# Mutations in a nanobody directed at a Bacillus ubiquitin-like domain

The target is a ubiquitin-like domain-containing protein from the Bacillus cereus group, and the sequence used may cover only one domain.

Target sequence: MVLVVFELKTGDKTTISIDGKGDEEIMESLTKQLKLPNATYIFLDNFIIERDQIITIKLLEQKGVNEHV

Starting nanobody (VHH): QVQLVESGGGLVQAGGSLRLSCAASGRTYSILLYGWFRQAQGKEREFVATIDTIDGSTYYTNSVKGRFTISRDDATNTVYLQMNSLKPEDTAIYYCAATRAASDTLRYKVSFYSYWGQGTQVTVSS

Modelled complex:
């Protein structure tokens, strides 16, 4: 499980939990989206984030997480 | 791929107590927030309480603070809503909800939650 943490201009942090993908696959997808000219939104699974609200994106890999979490 | 099943609703006198349960099954390890919402007849679904699965933090709408408690049993993936000092205005269908996201500003919004139970009726008589 990978946690994707968005720091937003509002000061809020929005965290999205991604299952079934590694941090390299997620980073590649986000990088491709950020390189698109004039894109207004970032898409991550079923979540949509307004691109110009994002200050930072951090990926935290939850290795060793078992089915009890 | 998360299923939520509520139970524990019913008819109760004003001033009484009731405990709702929400059994979560499926891919629950990726859930970051569980919540309770309610919908009174003729009204929109509204936020009641939410619990963060990582740090255990809880949040409540103002009208239920001090009377309702959300909790979670990690071992059974069951979320509870303990409702004390019930009032007729608490009458509603109560829904359990879950999401793979967390946000200080969005955790109160119906649209932030991806998985929903079918609801359980709570009726508080005067």
């Amino acid at each position: 499980m990978v946690l994707v943490v968005f720091e937003l201009k509002t000061g809020d942090k929005t965290t999205i939990s991604i299952d079934g993908k590694g941090d390299e696959e997620i980073m590649e997808s986000l990088t491709k989206q950020l390189k698109l000219p004039n894109a207004t939104y970032i898409f991550l699974d079923n979540f949509i984030i307004e691109r110009d609200q994002i200050i930072t994106i951090k990926l935290l890999e939850q290795k060793g997480v078992n089915e009890h979490v | 791929q998360v299923q939520l099943v509520e139970s524990g609703g019913g008819l109760v006198q004003a001033g009484g107590s009731l405990r709702l349960s929400c059994a979560a099954s499926g891919r629950t390890y990726s859930i970051l927030l569980y919540g309770w919402f309610r919908q009174a007849q003729g009204k929109e679904r509204e936020f009641v309480a939410t619990i963060d699965t990582i740090d255990g933090s809880t949040y409540y709408t103002n009208s239920v603070k001090g009377r309702f408690t959300i909790s979670r049993d990690d071992a059974t993936n069951t979320v509870y809503l303990q409702m004390n000092s019930l009032k007729p205005e608490d009458t509603a269908i109560y829904y359990c909800a879950a999401t793979r996201a967390a946000s200080d500003t969005l955790r109160y919004k119906v649209s932030f939650y991806s998985y929903w139970g079918q609801g359980t009726q709570v009726t508080v008589s005067s």

The site centers on the target strand running from D12 to S17, flanked by L3, F47 and the acidic loop residues D19 and D45. The nanobody meets it with CDR1 and CDR3. Numbering is sequential along each chain and follows no antibody scheme.

All structures are computed, and every statement about binding is a prediction from the modeled interface, not a measurement. Each design mutates the best nanobody so far, called the template, and is compared with it.

## Design 1: S103K, T105I

With S103K and T105I in place, the binder is predicted to underperform the template. Both original CDR3 residues hydrogen-bond to target D12, and S103 also rests against target T14. The mutant cannot be placed reliably, but losing two small hydroxyl side chains beside a carboxylate is a plausible cost.

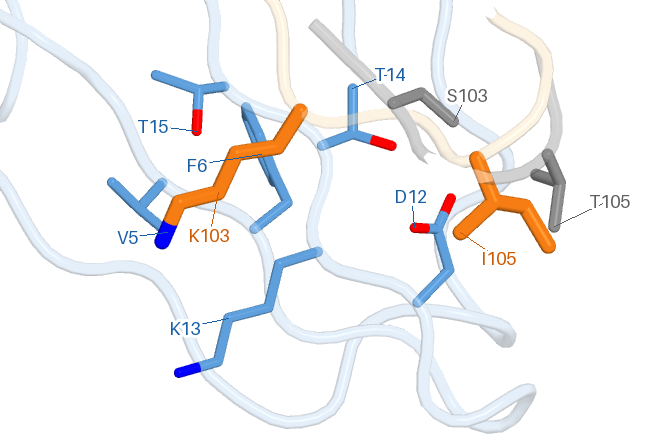
S103K and T105I overlaid on the template's pose near target D12 and T14, with old side chains gray, new ones orange and target residues blue. Dashes in these pictures mark polar contacts in a single prediction; the text counts only contacts that most of the models share.

## Design 2: A101E, A102I, S114Y

Incorporating A101E, A102I and S114Y is expected to reduce affinity. In CDR3, A101 lies against target F47, A102 pairs backbone to backbone with target T15, and S114 grazes target N46 and F47. No dependable binding mode emerges. Larger side chains may crowd the backbone pairing, and glutamate is a poor partner for an aromatic face.

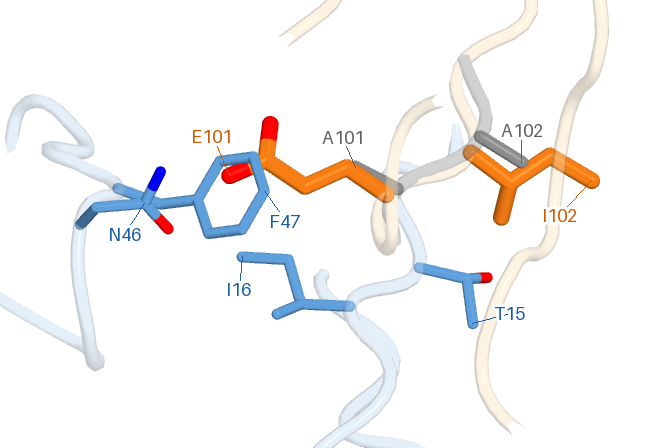
A102I and A101E overlaid on the template's pose, with target T15, I16, N46 and F47.

## Design 3: R100G, S103A

The R100G/S103A mutant should, by prediction, bind less avidly than the template. R100 in CDR3 hydrogen-bonds to the target's S17 backbone and N46, forms a salt bridge with its D45 and leans on its F47. Glycine removes that side chain, while alanine removes the S103 hydroxyl that reaches target D12. Either loss could matter, and the mutant's position is unresolved.

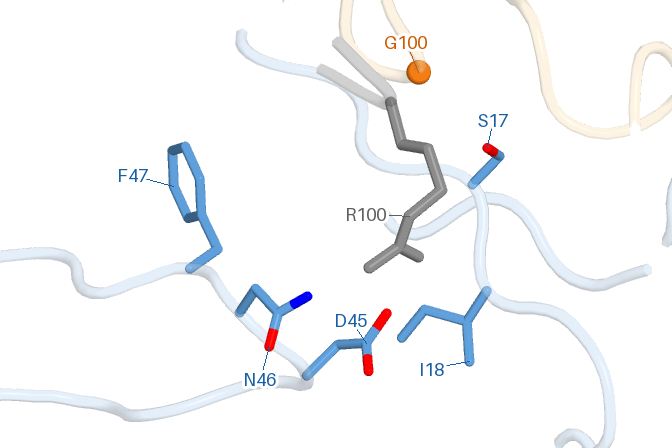
R100G beside target S17, D45, N46 and F47.

## Design 4: S30K, A102G

Checked in silico, S30K with A102G looks like a downgrade. S30 in CDR1 makes a backbone hydrogen bond with target S17, as A102 does with target T15. The model settles on no clear complex. Lysine may be too long here, or glycine may loosen the CDR3 backbone.

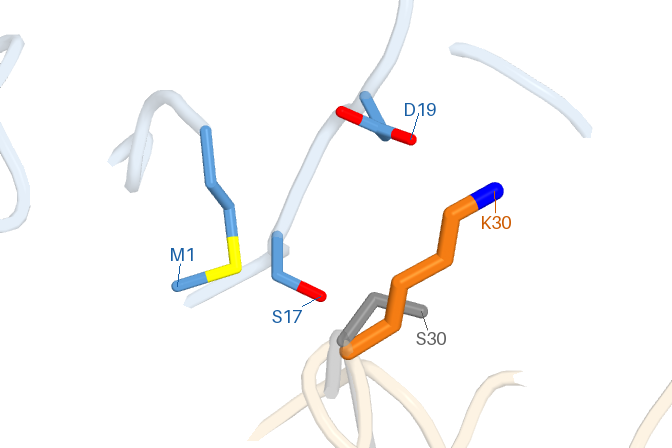
S30K beside target M1, S17 and D19.

## Design 5: R27H, A101S

With R27H and A101S, the modeled binder falls behind the template. Histidine is shorter than arginine and mostly uncharged, so it is unlikely to keep the salt bridge from CDR1 to target D19. Serine puts a polar group where A101 meets target F47. Both explanations are tentative because the placement is uncertain.

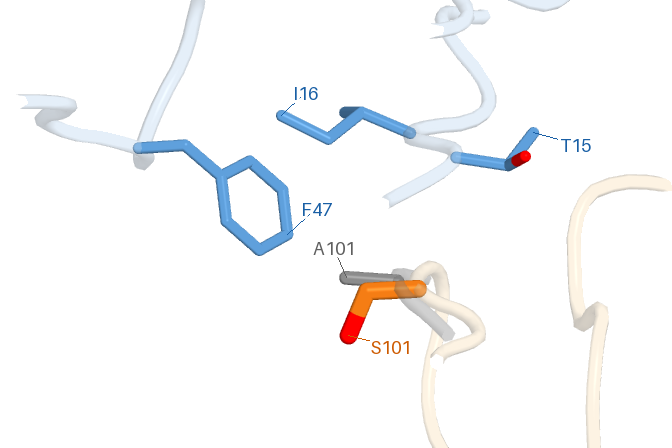
A101S beside target T15, I16 and F47.

## Design 6: L32A, T99R, A102D

Introducing L32A, T99R and A102D is predicted to lower affinity. L32 in CDR1 covers target L3, T15, I16 and S17, a patch too broad for alanine. T99 in CDR3 only brushes target F47, and aspartate at binder position 102 brings charge to the backbone pairing with target T15. Lost packing is one possible cause, although no trustworthy model of the complex results.

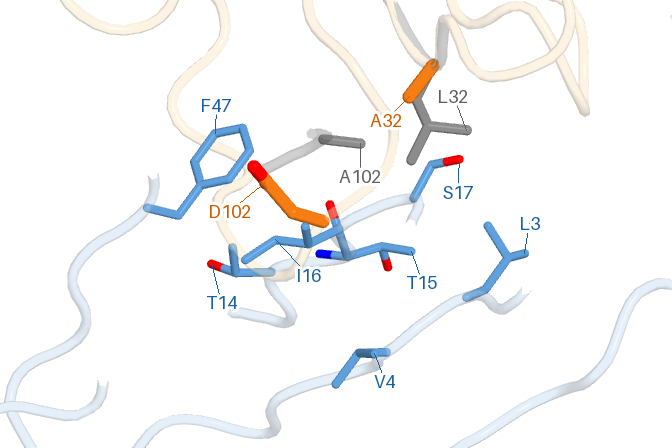
L32A and A102D overlaid on the template's pose, with target L3, T15, I16 and S17.

## Design 7: S30D, R100L, S103H

The S30D/R100L/S103H mutant is expected to bind less tightly than the template. Its contacts cannot be assigned. Aspartate at binder position 30 may be repelled by target D19, leucine cannot reproduce the polar side-chain bonds of R100, and histidine is much bulkier than the serine that bonds to target D12.

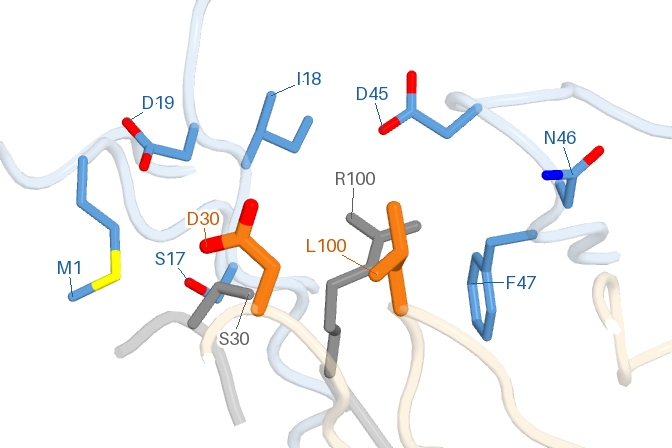
R100L and S30D beside target S17, D19, D45 and F47.

## Design 8: Y29F, I54L, D104P

In silico, Y29F, I54L and D104P together leave binding about unchanged. F29 in CDR1 loses the tyrosine's hydrogen bond to target D19 but packs against both that residue and target M1. L54 in CDR2 comes lightly into contact with target L3.

P104 in CDR3 skims target K13 and gives up the backbone bond to target D12, and binder S103 loses its bond to D12 too. Added packing and the removal of a like charge beside target D12 may offset these losses. The template is retained.

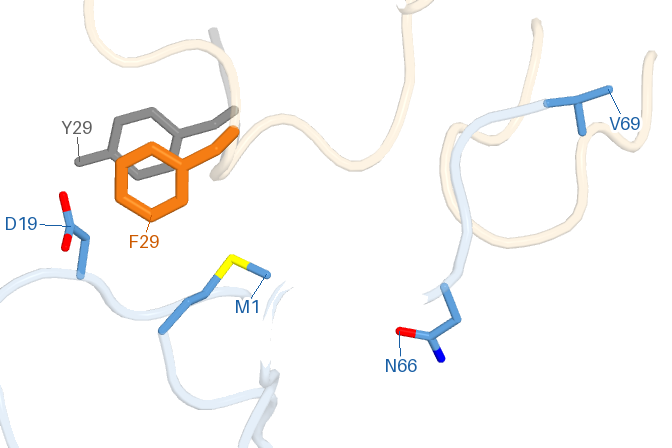
Y29F beside target M1, D19, N66 and V69.

## Design 9: R100N, D104E, T105S

With R100N, D104E and T105S in place, the binder is predicted to outbind the template. N100 keeps the bonds to the target S17 backbone and replaces the salt bridge to target D45 with a hydrogen bond, although the arginine's contacts with target N46 and F47 go. Like the aspartate, E104 makes a backbone bond with target D12 despite their like charges.

S105 keeps a hydrogen bond to target D12 and trades packing for an additional backbone bond. Compact polar residues may seat CDR3 better along the strand, but no mutation is tested alone. All three are carried forward as the new template.

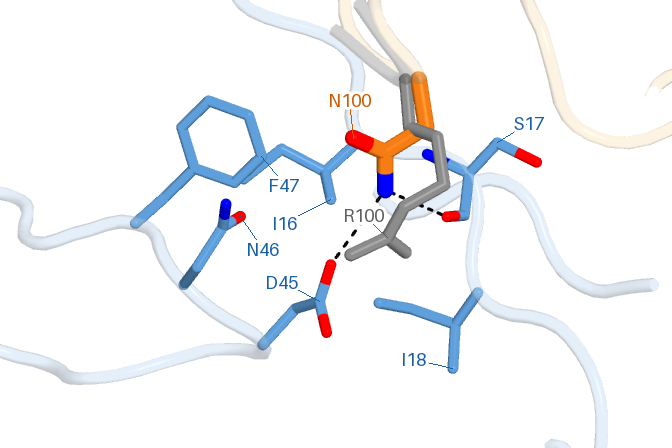
R100N beside target S17, D45, N46 and F47.

## Design 10: Y29I, S30T

Incorporating Y29I and S30T is expected to boost affinity. I29 keeps only a glancing contact with target D19, where tyrosine packed and hydrogen-bonded, and the salt bridge from binder R27 disappears. T30, however, keeps the serine's backbone bond to target S17, packs on target M1 and S17, and adds backbone and side-chain bonds with target D19.

Binder N100 also gains a bond to target S17. Threonine's pairing of a methyl with a hydroxyl seems to suit this spot, though I29 may help it settle there. Both mutations enter the template.

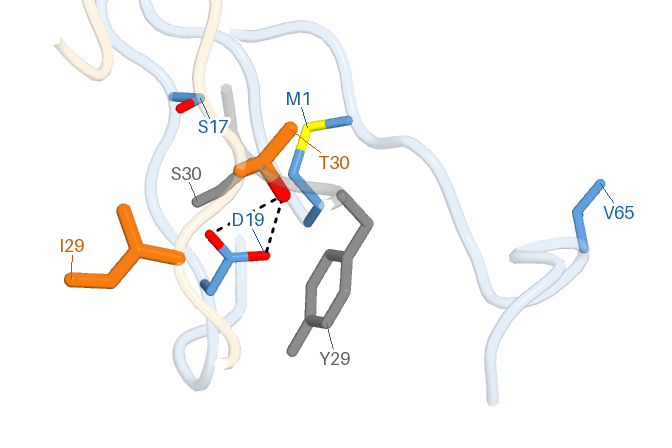
S30T and Y29I beside target M1, S17, D19 and V65.

## Design 11: T30N, N100R, F112V

The T30N/N100R/F112V mutant is predicted to bind far less avidly than the template. N30 keeps the backbone bond to target S17 but loses target M1 and merely packs against target D19. R100 regains its links to target D45 and N46 while making fewer bonds to target S17.

In CDR3, V112 no longer reaches target F47 as phenylalanine did, and the nanobody shifts on the target. The restored salt bridge apparently cannot make up for these changes.

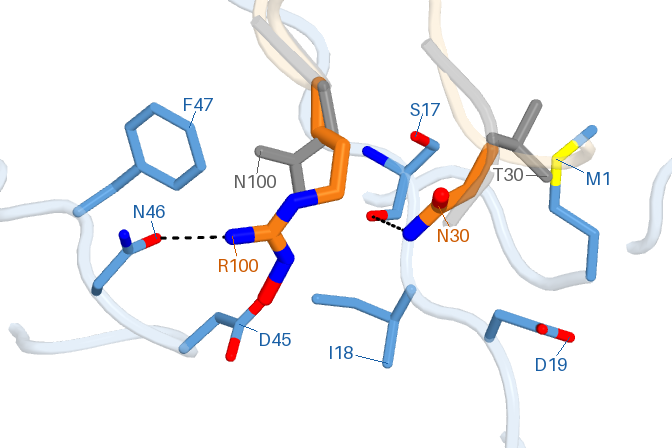
N100R and T30N beside target M1, S17, D19, D45 and F47.

## Design 12: T28H, L32I, N100D

Evaluated computationally, T28H, L32I and N100D amount to a large downgrade, with no reliable placement. T28 in CDR1 has only marginal contact with target D19. Isoleucine branches closer to the backbone than leucine and may fit the patch around target L3 poorly. Aspartate lacks the amide donor of N100 and would face target D45 with a like charge.

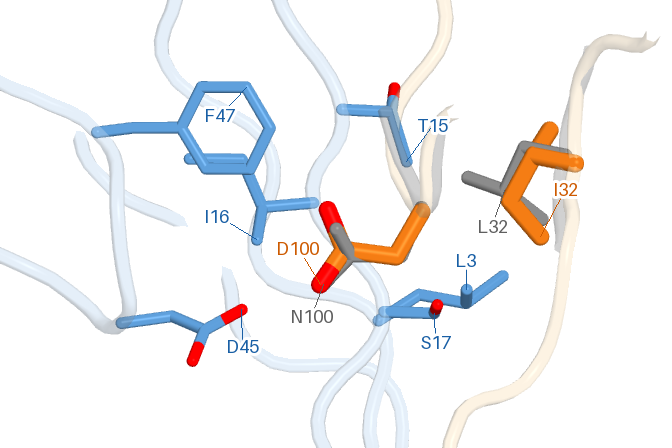
N100D and L32I overlaid on the template's pose, with target L3, S17, D45 and F47.

## Design 13: T30S, E104V

With T30S and E104V, the modeled binder falls far short of the template. S30 retains only the backbone bond to target S17, losing the threonine's packing and its bonds to target D19. Binder R27 recovers its salt bridge to that aspartate, while binder N100 loses a bond to target S17.

V104 preserves the backbone bond to target D12 and removes the like charge. The contacts therefore point to T30S as the likelier cause, without isolating it.

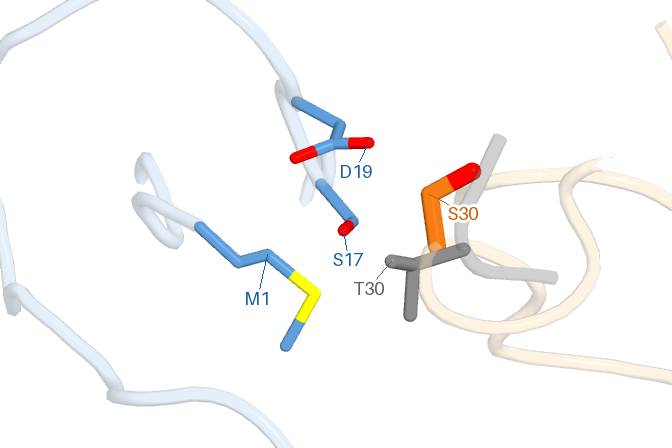
T30S beside target M1, S17 and D19.

## Design 14: T30S, N100M, S103F

Introducing T30S, N100M and S103F is predicted to reduce affinity sharply. Serine lacks the methyl of T30, and the two hydrophobic replacements cannot make the side-chain hydrogen bonds of N100 and S103 to target D45 and D12. All three polar anchors may suffer, but the model yields no firm arrangement to inspect.

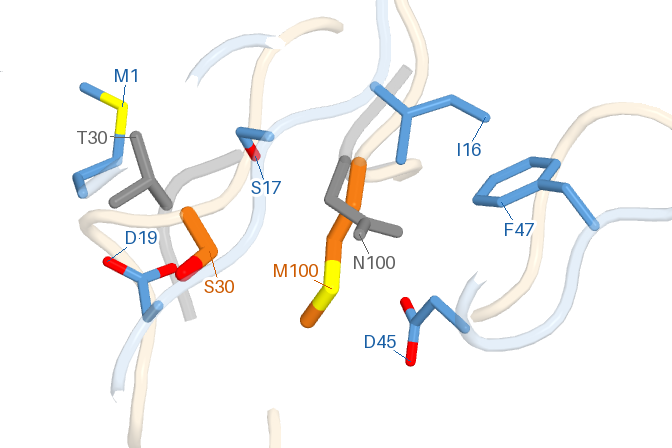
N100M and T30S overlaid on the template's pose, with target M1, S17, D19 and D45.

## Design 15: L32N, N100T, L106I

The L32N/N100T/L106I mutant is expected to bind much more weakly than the template, and its orientation is uncertain. Asparagine places an amide on the partly hydrophobic patch that L32 covers. Threonine may be too short to span target S17 and D45 as N100 does. L106 in CDR3 has no persistent target contact to lose.

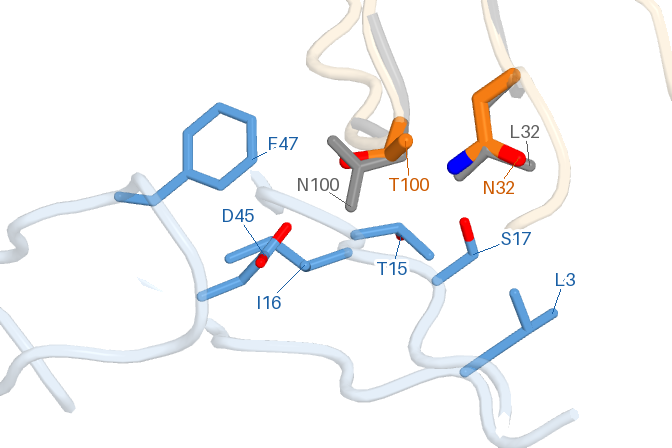
N100T and L32N overlaid on the template's pose, with target L3, I16, S17 and D45.

## Design 16: T30S, N100R, L106E

In silico, T30S, N100R and L106E look like a major step down. The first two restore starting residues, probably giving up the bonds of T30 to target D19 and some of those of N100 to target S17. L106E adds negative charge to a loop that lies near target D12. Without a dependable complex, these remain conjectures.

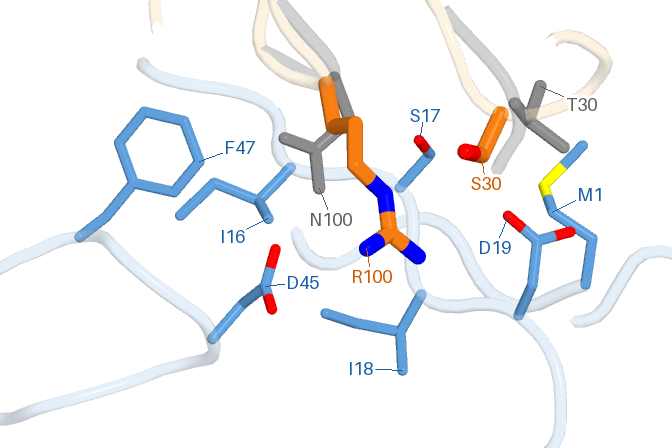
N100R and T30S overlaid on the template's pose, with target M1, S17, D19 and D45.

## Design 17: L32Q, A102I, F112Y

With L32Q, A102I and F112Y in place, the binder is predicted to underperform the template by a wide margin. Glutamine makes the contact with target L3 and I16 polar, isoleucine may crowd the pairing with target T15, and tyrosine adds a hydroxyl to the ring that meets target F47. The new contacts cannot be determined.

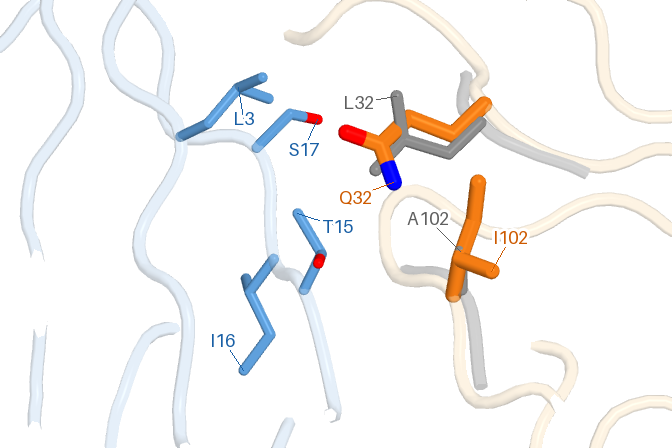
L32Q and A102I overlaid on the template's pose, with target L3, T15, I16 and S17.

## Design 18: N100S, S103Y

Incorporating N100S and S103Y is expected to cut affinity substantially. Both replacements can hydrogen-bond, but their reach differs. Serine may fall short of target S17 and D45, while tyrosine carries its hydroxyl well beyond the point where S103 meets target D12. No convincing binding mode is found.

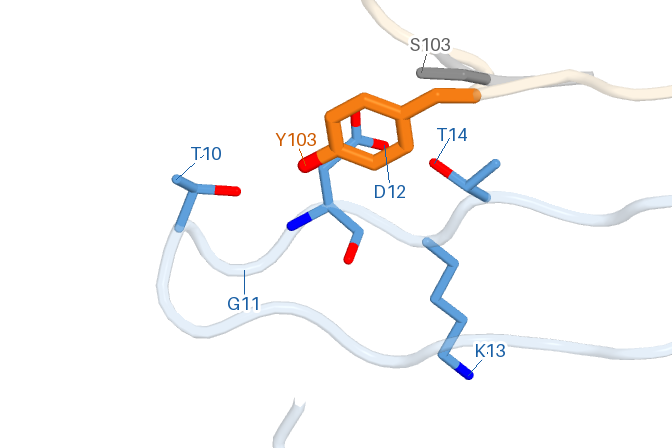
S103Y overlaid on the template's pose, with target T10, D12, K13 and T14.

## Design 19: G26S, D52N, I54L

The G26S/D52N/I54L mutant should, by prediction, bind more avidly than the template. Position 26 in CDR1 and position 52 in CDR2 make no lasting target contact before or after mutation, and L54 adds only a light touch on target L3. The contacts do not explain the gain, and I54L also appeared in the neutral design 8. All three mutations are kept.

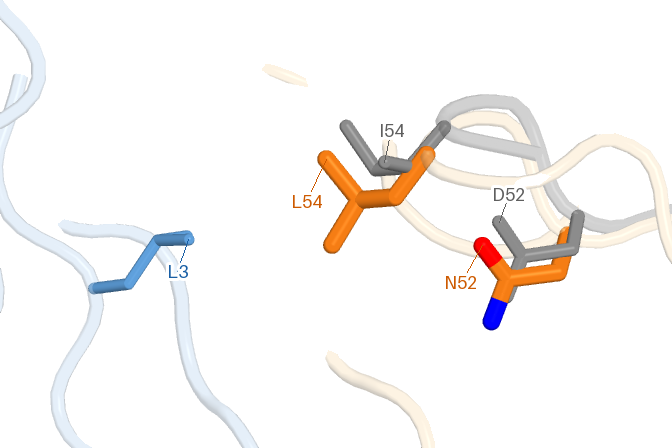
I54L and D52N with target L3.

## The resulting nanobody

Design 19 is the best overall, carrying G26S, Y29I, S30T, D52N, I54L, R100N, D104E and T105S. It is predicted to bind far better than the starting nanobody, with moderate confidence in the modeled interface.

Final sequence: QVQLVESGGGLVQAGGSLRLSCAASSRTITILLYGWFRQAQGKEREFVATINTLDGSTYYTNSVKGRFTISRDDATNTVYLQMNSLKPEDTAIYYCAATNAASESLRYKVSFYSYWGQGTQVTVSS

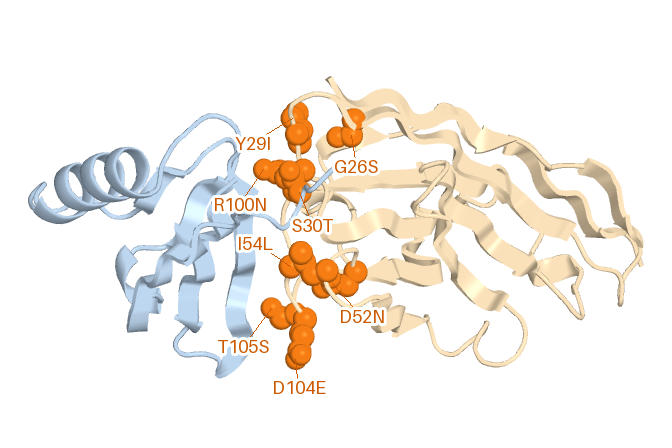
The final complex, with the target pale blue, the binder pale orange and side chains that differ from the start as orange spheres.

## What this target wants from a binder

The predictions favor a CDR3 that follows the target strand closely, with backbone pairing from binder N100 to target S17 and from binder A102 to target T15. Position 100 does best with a compact, neutral amide that also reaches target D45. Alanines at 101 and 102 suit the close approach, and serines at 103 and 105 supply hydrogen bonds to target D12. Glutamate at 104 is tolerated beside that acid.

In CDR1, the models favor threonine at 30, which packs on target M1 and bonds to target S17 and D19, together with isoleucine at 29. Hydrophobic contact comes from binder L32 over target L3 and I16, and from binder A101 and F112 against target F47.

The predictions argue against bulk at binder positions 102 and 103, polar or smaller residues at 32, an acid at 100, and trading the hydrogen bonds of T30 and N100 for arginine salt bridges. Because every design changes several residues, these preferences are inferred from combinations and their contacts.